# Residue-level design of a minibinder against a pyridoxamine 5'-phosphate oxidase N-terminal domain-containing protein

The binder covers a surface where several strands meet exposed loops and the ends of nearby helices, mixing charged side chains with nonpolar and glycine-rich patches. This surface belongs to a pyridoxamine 5'-phosphate oxidase N-terminal domain-containing protein, and the binder is a 65-residue helical miniprotein. All structures and effects on binding described here are computed predictions, not measurements.

Target sequence: MASWQEFEKEIPDLAARVVASMGKGRHKTMATLRADGSPRISGTEVEFKDGEVWIGSMPGAVKALDLRRDGRVAIHSPSDDPDDANPGAWSGDAKLSGRAVEVDDAAVLQAYGGPPGQEFHLFRIDVSEVVFTRVDEEGEHLVVDMWHEGRGRRVVRRK

Starting binder: SFEIFRKLLNLLNEYRKENGGKKLEDVTKKEFVDFISRKMGVSKAKARYYLSLVHDDDQEGKLVQ

Computed backbone of the complex, before any changes:
Amino acid sequence: MASWQEFEKEIPDLAARVVASMGKGRHKTMATLRADGSPRISGTEVEFKDGEVWIGSMPGAVKALDLRRDGRVAIHSPSDDPDDANPGAWSGDAKLSGRAVEVDDAAVLQAYGGPPGQEFHLFRIDVSEVVFTRVDEEGEHLVVDMWHEGRGRRVVRRK
Amino acid sequence: SFEIFRKLLNLLNEYRKENGGKKLEDVTKKEFVDFISRKMGVSKAKARYYLSLVHDDDQEGKLVQ
Repeated sequence: MASWQEFEKEIPDLAARVVASMGKGRHKTMATLRADGSPRISGTEVEFKDGEVWIGSMPGAVKALDLRRDGRVAIHSPSDDPDDANPGAWSGDAKLSGRAVEVDDAAVLQAYGGPPGQEFHLFRIDVSEVVFTRVDEEGEHLVVDMWHEGRGRRVVRRK
Repeated sequence: SFEIFRKLLNLLNEYRKENGGKKLEDVTKKEFVDFISRKMGVSKAKARYYLSLVHDDDQEGKLVQ
């Protein structure tokens, strides 16, 4: 696992594209694991701040309990499609996966939460995989710009 | 960003204060959705959508169980 800050320092241009893709809309899609290991899909906001990736949840949400039990997580940017008339102008999309770690430090919780004394869940996401997908300027290739912990960055072009 | 997350945490705290310091375990999703709808000036359906970003979307009842 790498922290987002470690990944961002290693590959700042890929990190910037991922942040931009996640910021295209409020509604990100998150995958978590149920108690029996089956997948759950839910909506979420994602915060990129202080070199980290954060997820917040109101108390008692089942998706937050999933992450407490098993931190394996994946997040996809808001969905959109390239325009058939100009696919190279598509802003692309992004996804990341890794492990959510629940925060229990009071100072950190206060910095990211609401008013004092209000209960909530806060998770930092450490990453093992980060992917940005776009179409090249000419509209001829799907470009997949990916990073895996321990394997480094790869760029694949597919026609 | 945590725009909706922060907003709804603040609204939950405000709701509890306006209701005599209501305990978190006594808050229902329905009453909170009604409060969100009123305070944000949005439909109850949109309030439920906002809540789904920071809580579960497939269960009714208490906010915490």

Each round edits the current lead, initially the starting binder, and is compared with it. Edits always refer to binder positions.

## Round 1: R6E/L9K/L24F

The binder with R6E/L9K/L24F is predicted to underperform the current lead. In the first helix, R6 packs against target Y112, which E6 only grazes. K9 hydrogen-bonds to the Y112 backbone but gives up the leucine's packing on target G113, G114 and Q118, while loop residue F24 keeps target P59 and loses E119. Thinner packing may explain the decline, and the edits are dropped.

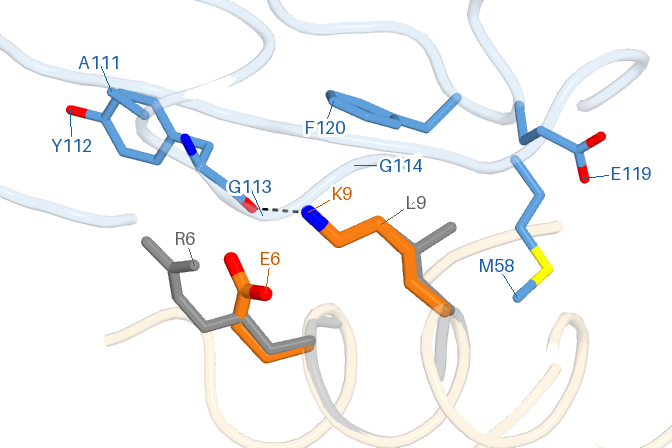
L9K and R6E near target Y112, G113 and F120, with old side chains gray, new ones orange and target residues blue. Each close-up shows one of several predicted models, with close polar atoms joined by dashes; the description keeps to bonds found in a majority of the models.

## Round 2: F2Y/Y49F

Where F2Y/Y49F is made, predicted affinity falls sharply. Y2, near the N-terminus, stays against target E47 and W54 but trades I55, G56 and L122 for E45. In the third helix, F49 still touches target H27 but lacks the hydroxyl that hydrogen-bonded to it. Either the added hydroxyl or the removed one could be costly, and neither edit is kept.

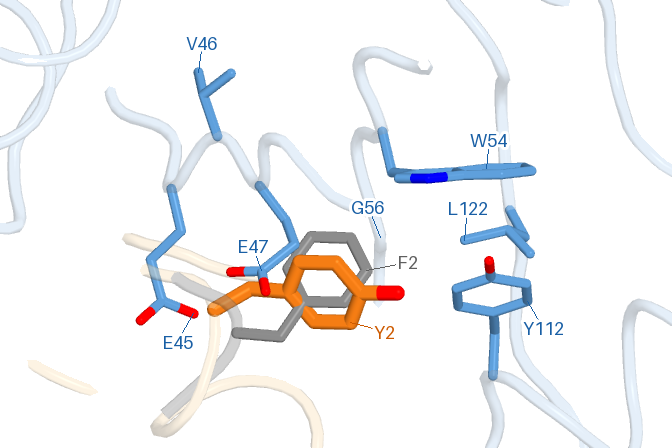
F2Y beside target E47, W54 and L122.

## Round 3: N10Y

The N10Y mutant is expected to bind more tightly than the current lead. N10, in the first helix, touches only target P115, whereas tyrosine covers G114 as well. A flat ring plausibly suits the exposed backbone of a glycine-proline turn. Binder R6 also gains a hydrogen bond to the target Y112 backbone, and binder L9 reaches target M58. This variant becomes the current lead.

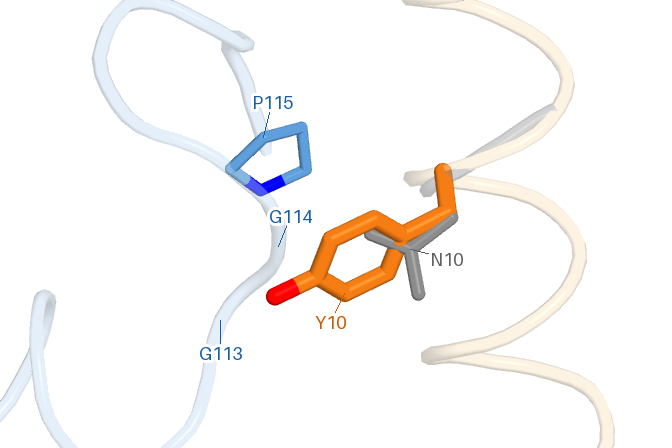
N10Y beside target G114 and P115.

## Round 4: I4V/Y10R/L12T

The computed binding call for I4V/Y10R/L12T is a large loss. Within the first helix, V4 retains the isoleucine's contacts with target R26 and E45, but R10 finds no stable partner. T12 replaces packing on target M58 and Q118 with a hydrogen bond to Q118. Lost nonpolar cover at positions 10 and 12 is a likely contributor, and the current lead stands.

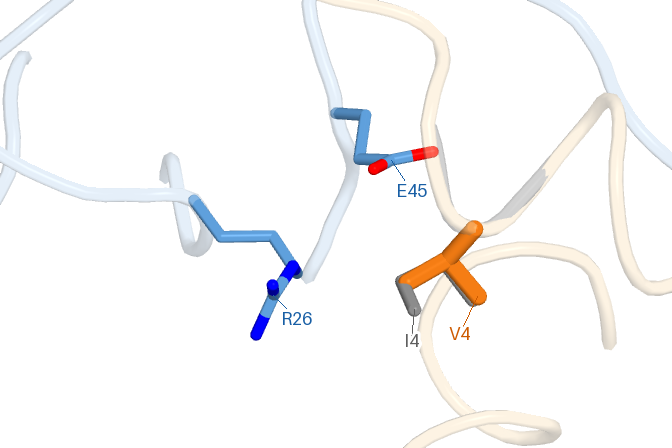
I4V next to target R26 and E45.

## Round 5: F2L/F5Y/L8F

Under F2L/F5Y/L8F, interaction with the target is predicted to be favored. Y5 preserves the phenylalanine's packing on target G56, S57 and F120 and adds a hydrogen bond to the Y112 backbone. L2 withdraws from target I55, G56, Y112 and L122 and lies against E45, V46, E47 and W54, while F8 takes over the leucine's contact with target M58. The added hydrogen bond is an attractive explanation, but no edit is tested alone. All three are carried forward.

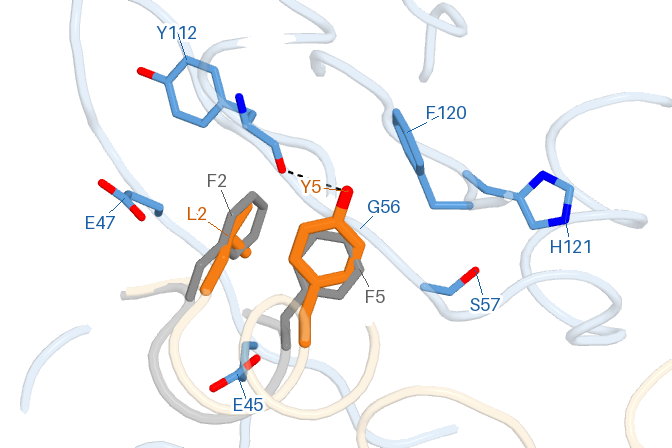
F2L and F5Y among target E45, E47, Y112 and F120.

## Round 6: I4N/F8E/R16Y

For I4N/F8E/R16Y, the prediction is a steep regression from the current lead. No reliable bound structure emerges, so the new contacts are unknown. The edits remove nonpolar side chains facing target R26, E45 and M58, along with the arginine that bonds to target Q118 and E119. Together these changes may undermine the whole first helix, and they are discarded.

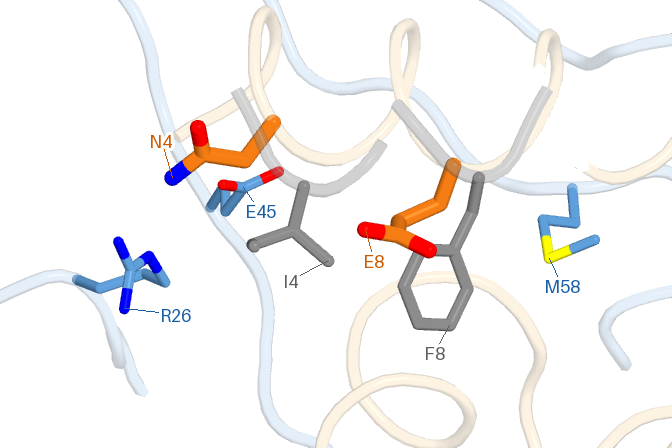
I4N and F8E laid onto the earlier design's pose, near target R26, E45 and M58.

## Round 7: L2I/E3Q/F8H

The binder with L2I/E3Q/F8H trails the current lead in predicted binding. I2 holds none of the leucine's contacts steadily, and neutral Q3 rests on target E45 and E47 without the glutamate's salt bridge to R26. H8 still packs on target M58. Binder S1 also loses its backbone pairing with target V46, suggesting a loosened N-terminus. The current lead is retained.

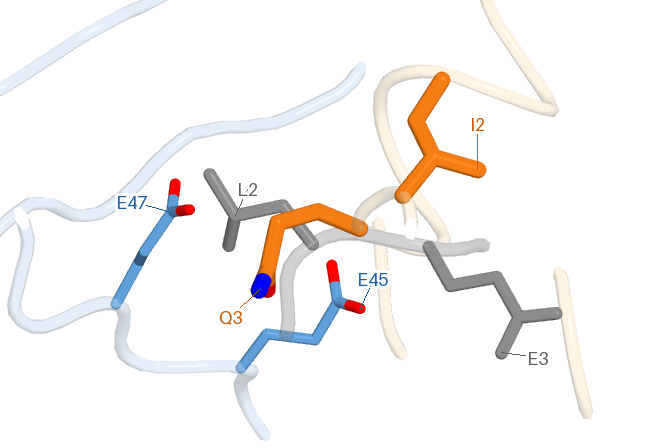
L2I and E3Q near target E45 and E47, with the old binder laid onto the new pose.

## Round 8: E3T/Y10V

With E3T/Y10V, modelled affinity slips. T3 makes only glancing contact with target E45 and E47, forfeiting the R26 salt bridge, and V10 reaches target P115 but not G114. As in round 7, the pairing of binder S1 with target V46 disappears, which suggests that E3 helps hold the N-terminus in place. Neither edit is adopted.

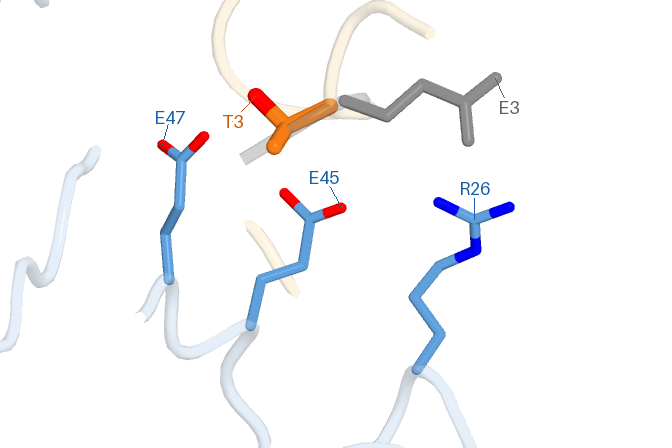
E3T near target R26, E45 and E47.

## Round 9: R6E/Y10S

The R6E/Y10S mutant is expected to bind less tightly than the current lead. R6 hydrogen-bonds to the backbone of target A111 and G113, whereas E6 has no lasting contact. Backbone carbonyls need a donor, which arginine supplies and glutamate cannot. S10 merely brushes target P115, leaving G114 uncovered. Both changes probably weaken the hold on this stretch, and both are dropped.

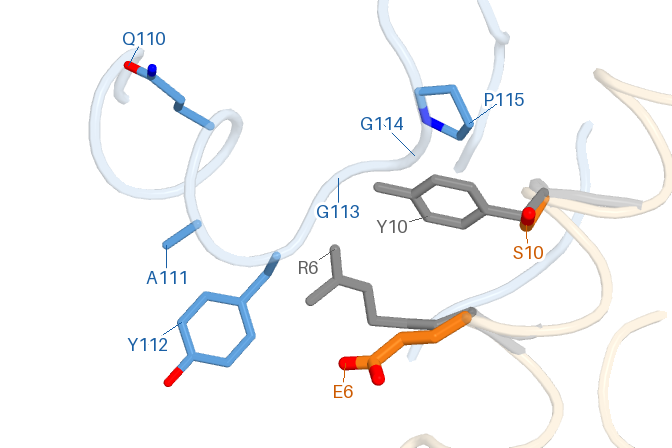
R6E and Y10S along target A111, G113, G114 and P115.

## Round 10: V54Q/D56I

The predicted binding call for V54Q/D56I is a loss. Q54, ending the third helix, still packs on target M58 but loses the backbone hydrogen bond to it. In the following loop, I56 lies against target R40 and S42, abandoning the aspartate's packing on A61 and V62 and its bond to the V62 backbone. Fewer polar anchors may account for the result, and the current lead remains.

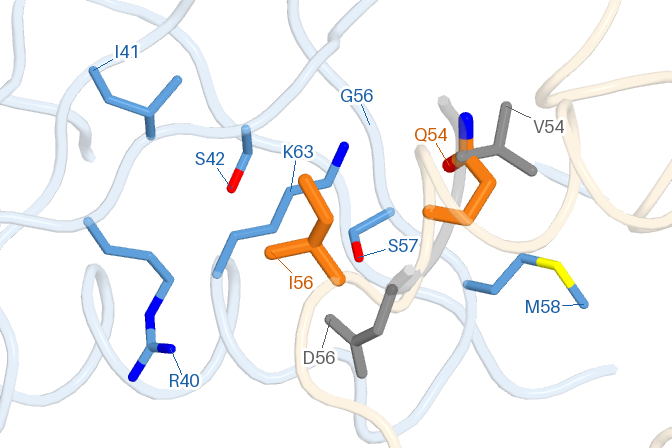
V54Q and D56I near target R40, S42 and M58.

## Round 11: S1P/I4T

Under S1P/I4T, interaction with the target is computed to be strongly disfavored. P1 loses the backbone pairing with target V46, possibly because proline constrains the chain. T4 exchanges packing on target R26 and E45 for hydrogen bonds, while binder L2 leaves target W54. The new polar contacts apparently cannot compensate, so the edits are set aside.

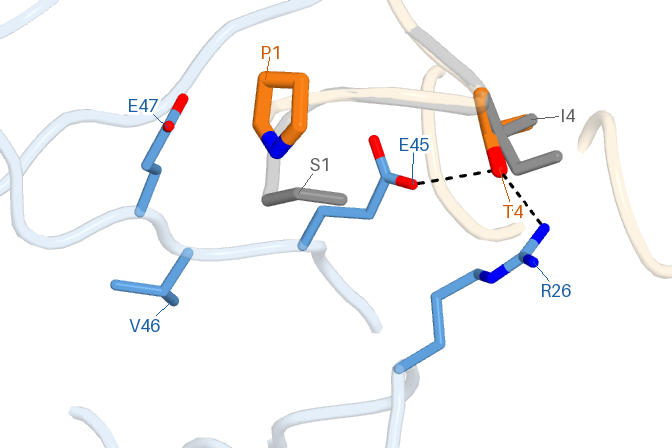
I4T and S1P beside target R26, E45, V46 and E47.

## Round 12: L9I/Y10F/H55L

For L9I/Y10F/H55L, the prediction is a step back from the current lead. I9 loses target M58 and G114, and F10 fails to settle on target G114 and P115, hinting that a ring alone is insufficient there. Loop residue L55 keeps the histidine's packing on target M58 and A61 but loses its hydrogen bonds to P59 and K63. The causes cannot be separated, and no edit is kept.

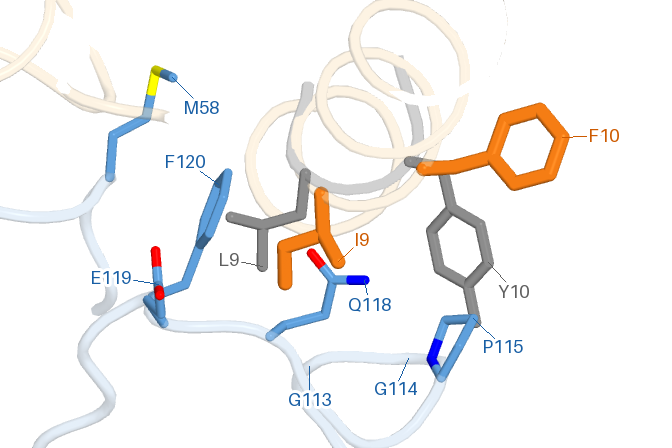
L9I and Y10F near target M58, G114, P115 and F120.

## Round 13: Y5M/H55R

The binder with Y5M/H55R is predicted to fall far short of the current lead. M5 packs against the same target residues as tyrosine but loses the hydrogen bond to the Y112 backbone. R55 bonds to the backbone of target G60 instead of P59 and leaves M58. Both sites seem to need a precisely placed donor, and the edits are discarded.

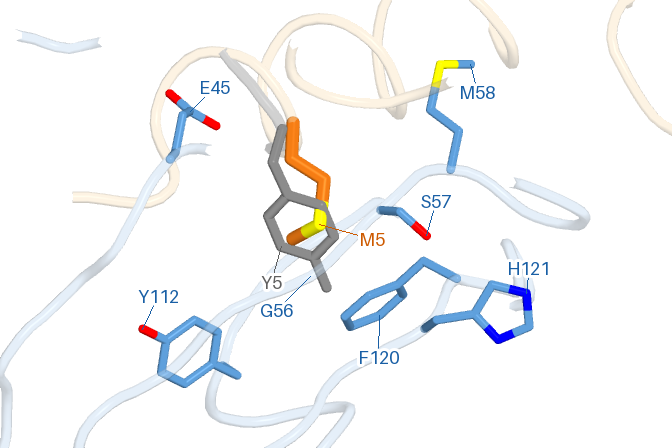
Y5M among target G56, S57, Y112 and F120.

## Round 14: L53S/H55F

Where L53S/H55F is made, computed affinity drops steeply. L53, in the third helix, spans target R26, H27, G43 and T44, while the small S53 retains only H27 of these, adding a hydrogen bond to it. F55 packs on target M58 and A61 but cannot donate to the P59 backbone. An underfilled site at position 53 may compound that loss, and the current lead stays.

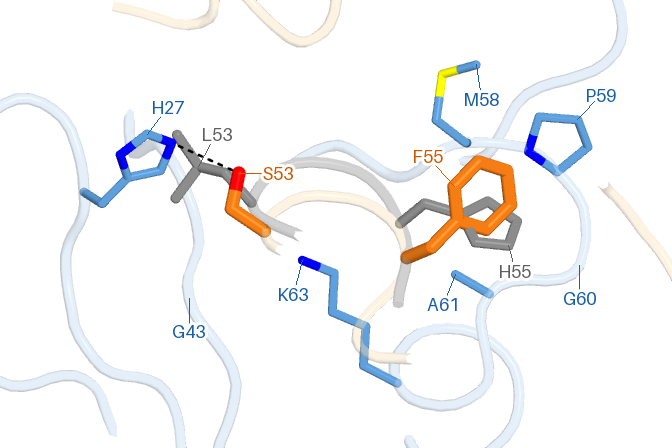
L53S and H55F near target H27, G43, M58 and P59.

## Round 15: L51I/D58E

The L51I/D58E mutant is expected to bind more tightly than the current lead. Position 51, in the third helix, only skims target M58 with either side chain. In the C-terminal loop, D58 has no steady partner, whereas the longer E58 packs against target R40 and forms a salt bridge with it. This is the likelier source of the gain, although it is not isolated. Both edits enter the current lead.

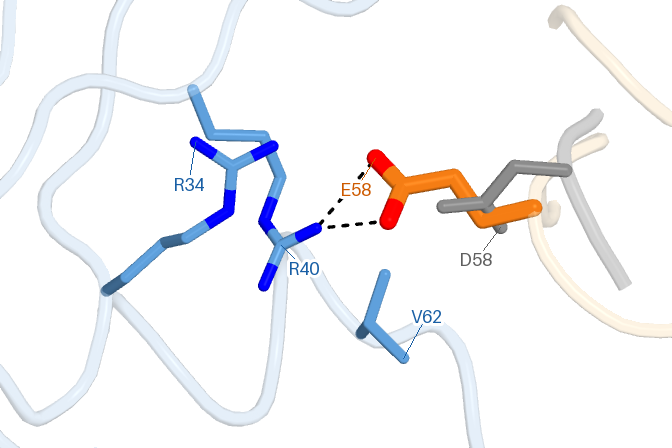
D58E near target R34, R40 and V62.

## Round 16: I4H/L24K/F32L

The computed binding call for I4H/L24K/F32L is a large loss. The complex cannot be modelled reliably, leaving the new contacts unknown. In the current lead, I4 packs on target R26 and E45, L24 on P59 and E119, and second-helix F32 on M58. Changing these nonpolar residues could disturb the fold as well as the interface, and none of the edits is kept.

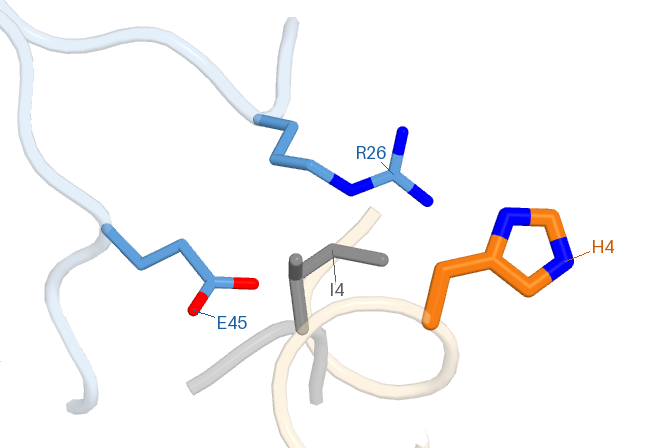
I4H laid onto the earlier design's pose, beside target R26 and E45.

## Round 17: R16L/H55F/E58D

Under R16L/H55F/E58D, interaction with the target is predicted to be heavily disfavored. L16 loses the arginine's hydrogen bond to target Q118 and salt bridge to E119. F55 again lacks the bond to target P59 and also leaves G60 and A61. D58 keeps the salt bridge to target R40, though not the packing, so positions 16 and 55 are the likelier causes. The current lead stands.

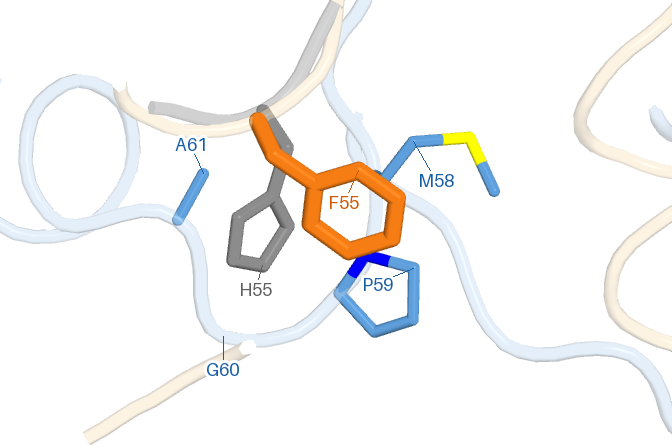
H55F beside target M58, P59, G60 and A61.

## Round 18: N13I

For N13I, the prediction is a regression from the current lead. Like the asparagine, I13 packs on target P115 and Q118, but the hydrogen bond from its backbone to Q118 disappears. Binder L2, Y5 and R6 also lose hydrogen bonds to target E47, Y112 and A111, respectively, while other contacts form. The branched side chain may shift how the first helix sits, and N13 is retained.

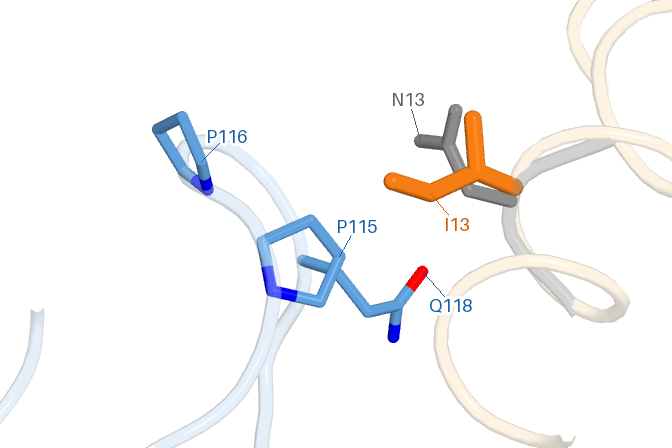
N13I beside target P115, P116 and Q118.

## Round 19: D56W

The binder with D56W is predicted to underperform the current lead by a wide margin. W56 leaves target V62 for S42, much as I56 does in round 10, and binder Y49 loses its hydrogen bond to target H27. A bulky nonpolar residue may misplace this loop, although the contacts do not fully explain so large a decline. D56 is kept.

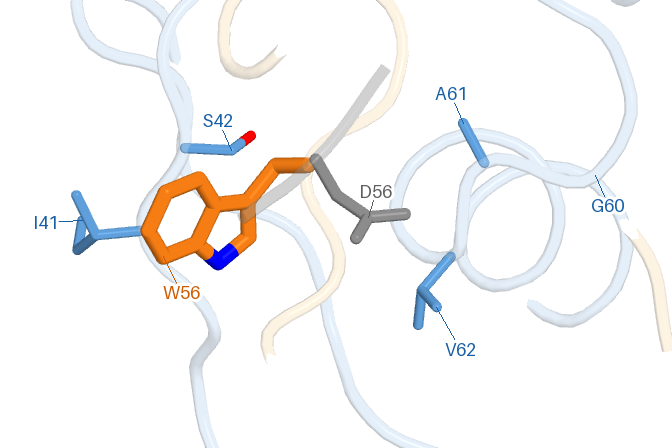
D56W near target S42, A61 and V62.

## Final design and what the target favors

The best design is the lead from round 15, carrying F2L/F5Y/L8F/N10Y/L51I/D58E. It is predicted to bind far better than the starting binder, with a confidently modelled interface.

Final binder: SLEIYRKFLYLLNEYRKENGGKKLEDVTKKEFVDFISRKMGVSKAKARYYISLVHDDEQEGKLVQ

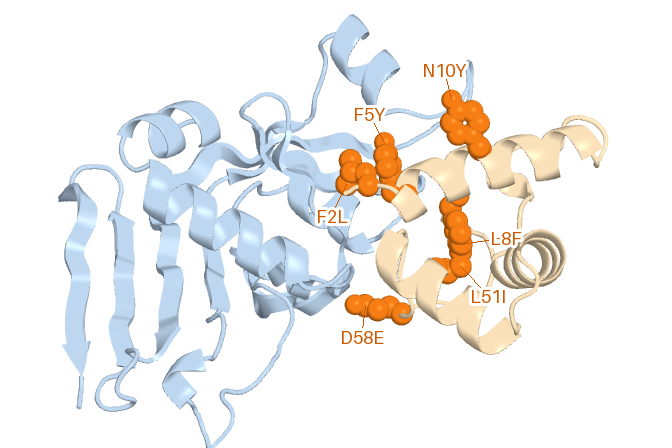
The whole final complex, with the target pale blue, the binder pale orange and side chains that differ from the start as orange spheres.

The predictions favor an N-terminus fitted closely to the target's E45–E47 strand, with binder S1 pairing to V46, L2 against W54, acidic E3 facing R26 and nonpolar I4 alongside. Further along the first helix, they favor donors at binder Y5 and R6 for the target's A111–G113 backbone, leucine at 9, tyrosine at 10 over target G114 and P115, asparagine at 13, and arginine at 16 opposite target E119.

Target M58 is surrounded by nonpolar binder residues, including F8, L9, F32 and V54. Nearby, the predictions prefer a full-sized leucine at binder position 53, histidine at 55 for the target P59 backbone, a small polar aspartate at 56, and glutamate at 58 facing target R40.

They disfavor trading nonpolar packing for small polar side chains, removing donors that face the target's backbone, and placing large nonpolar residues at position 56. Only positions 10, 13 and 56 are tested by single edits, so the other preferences are inferences from combined changes.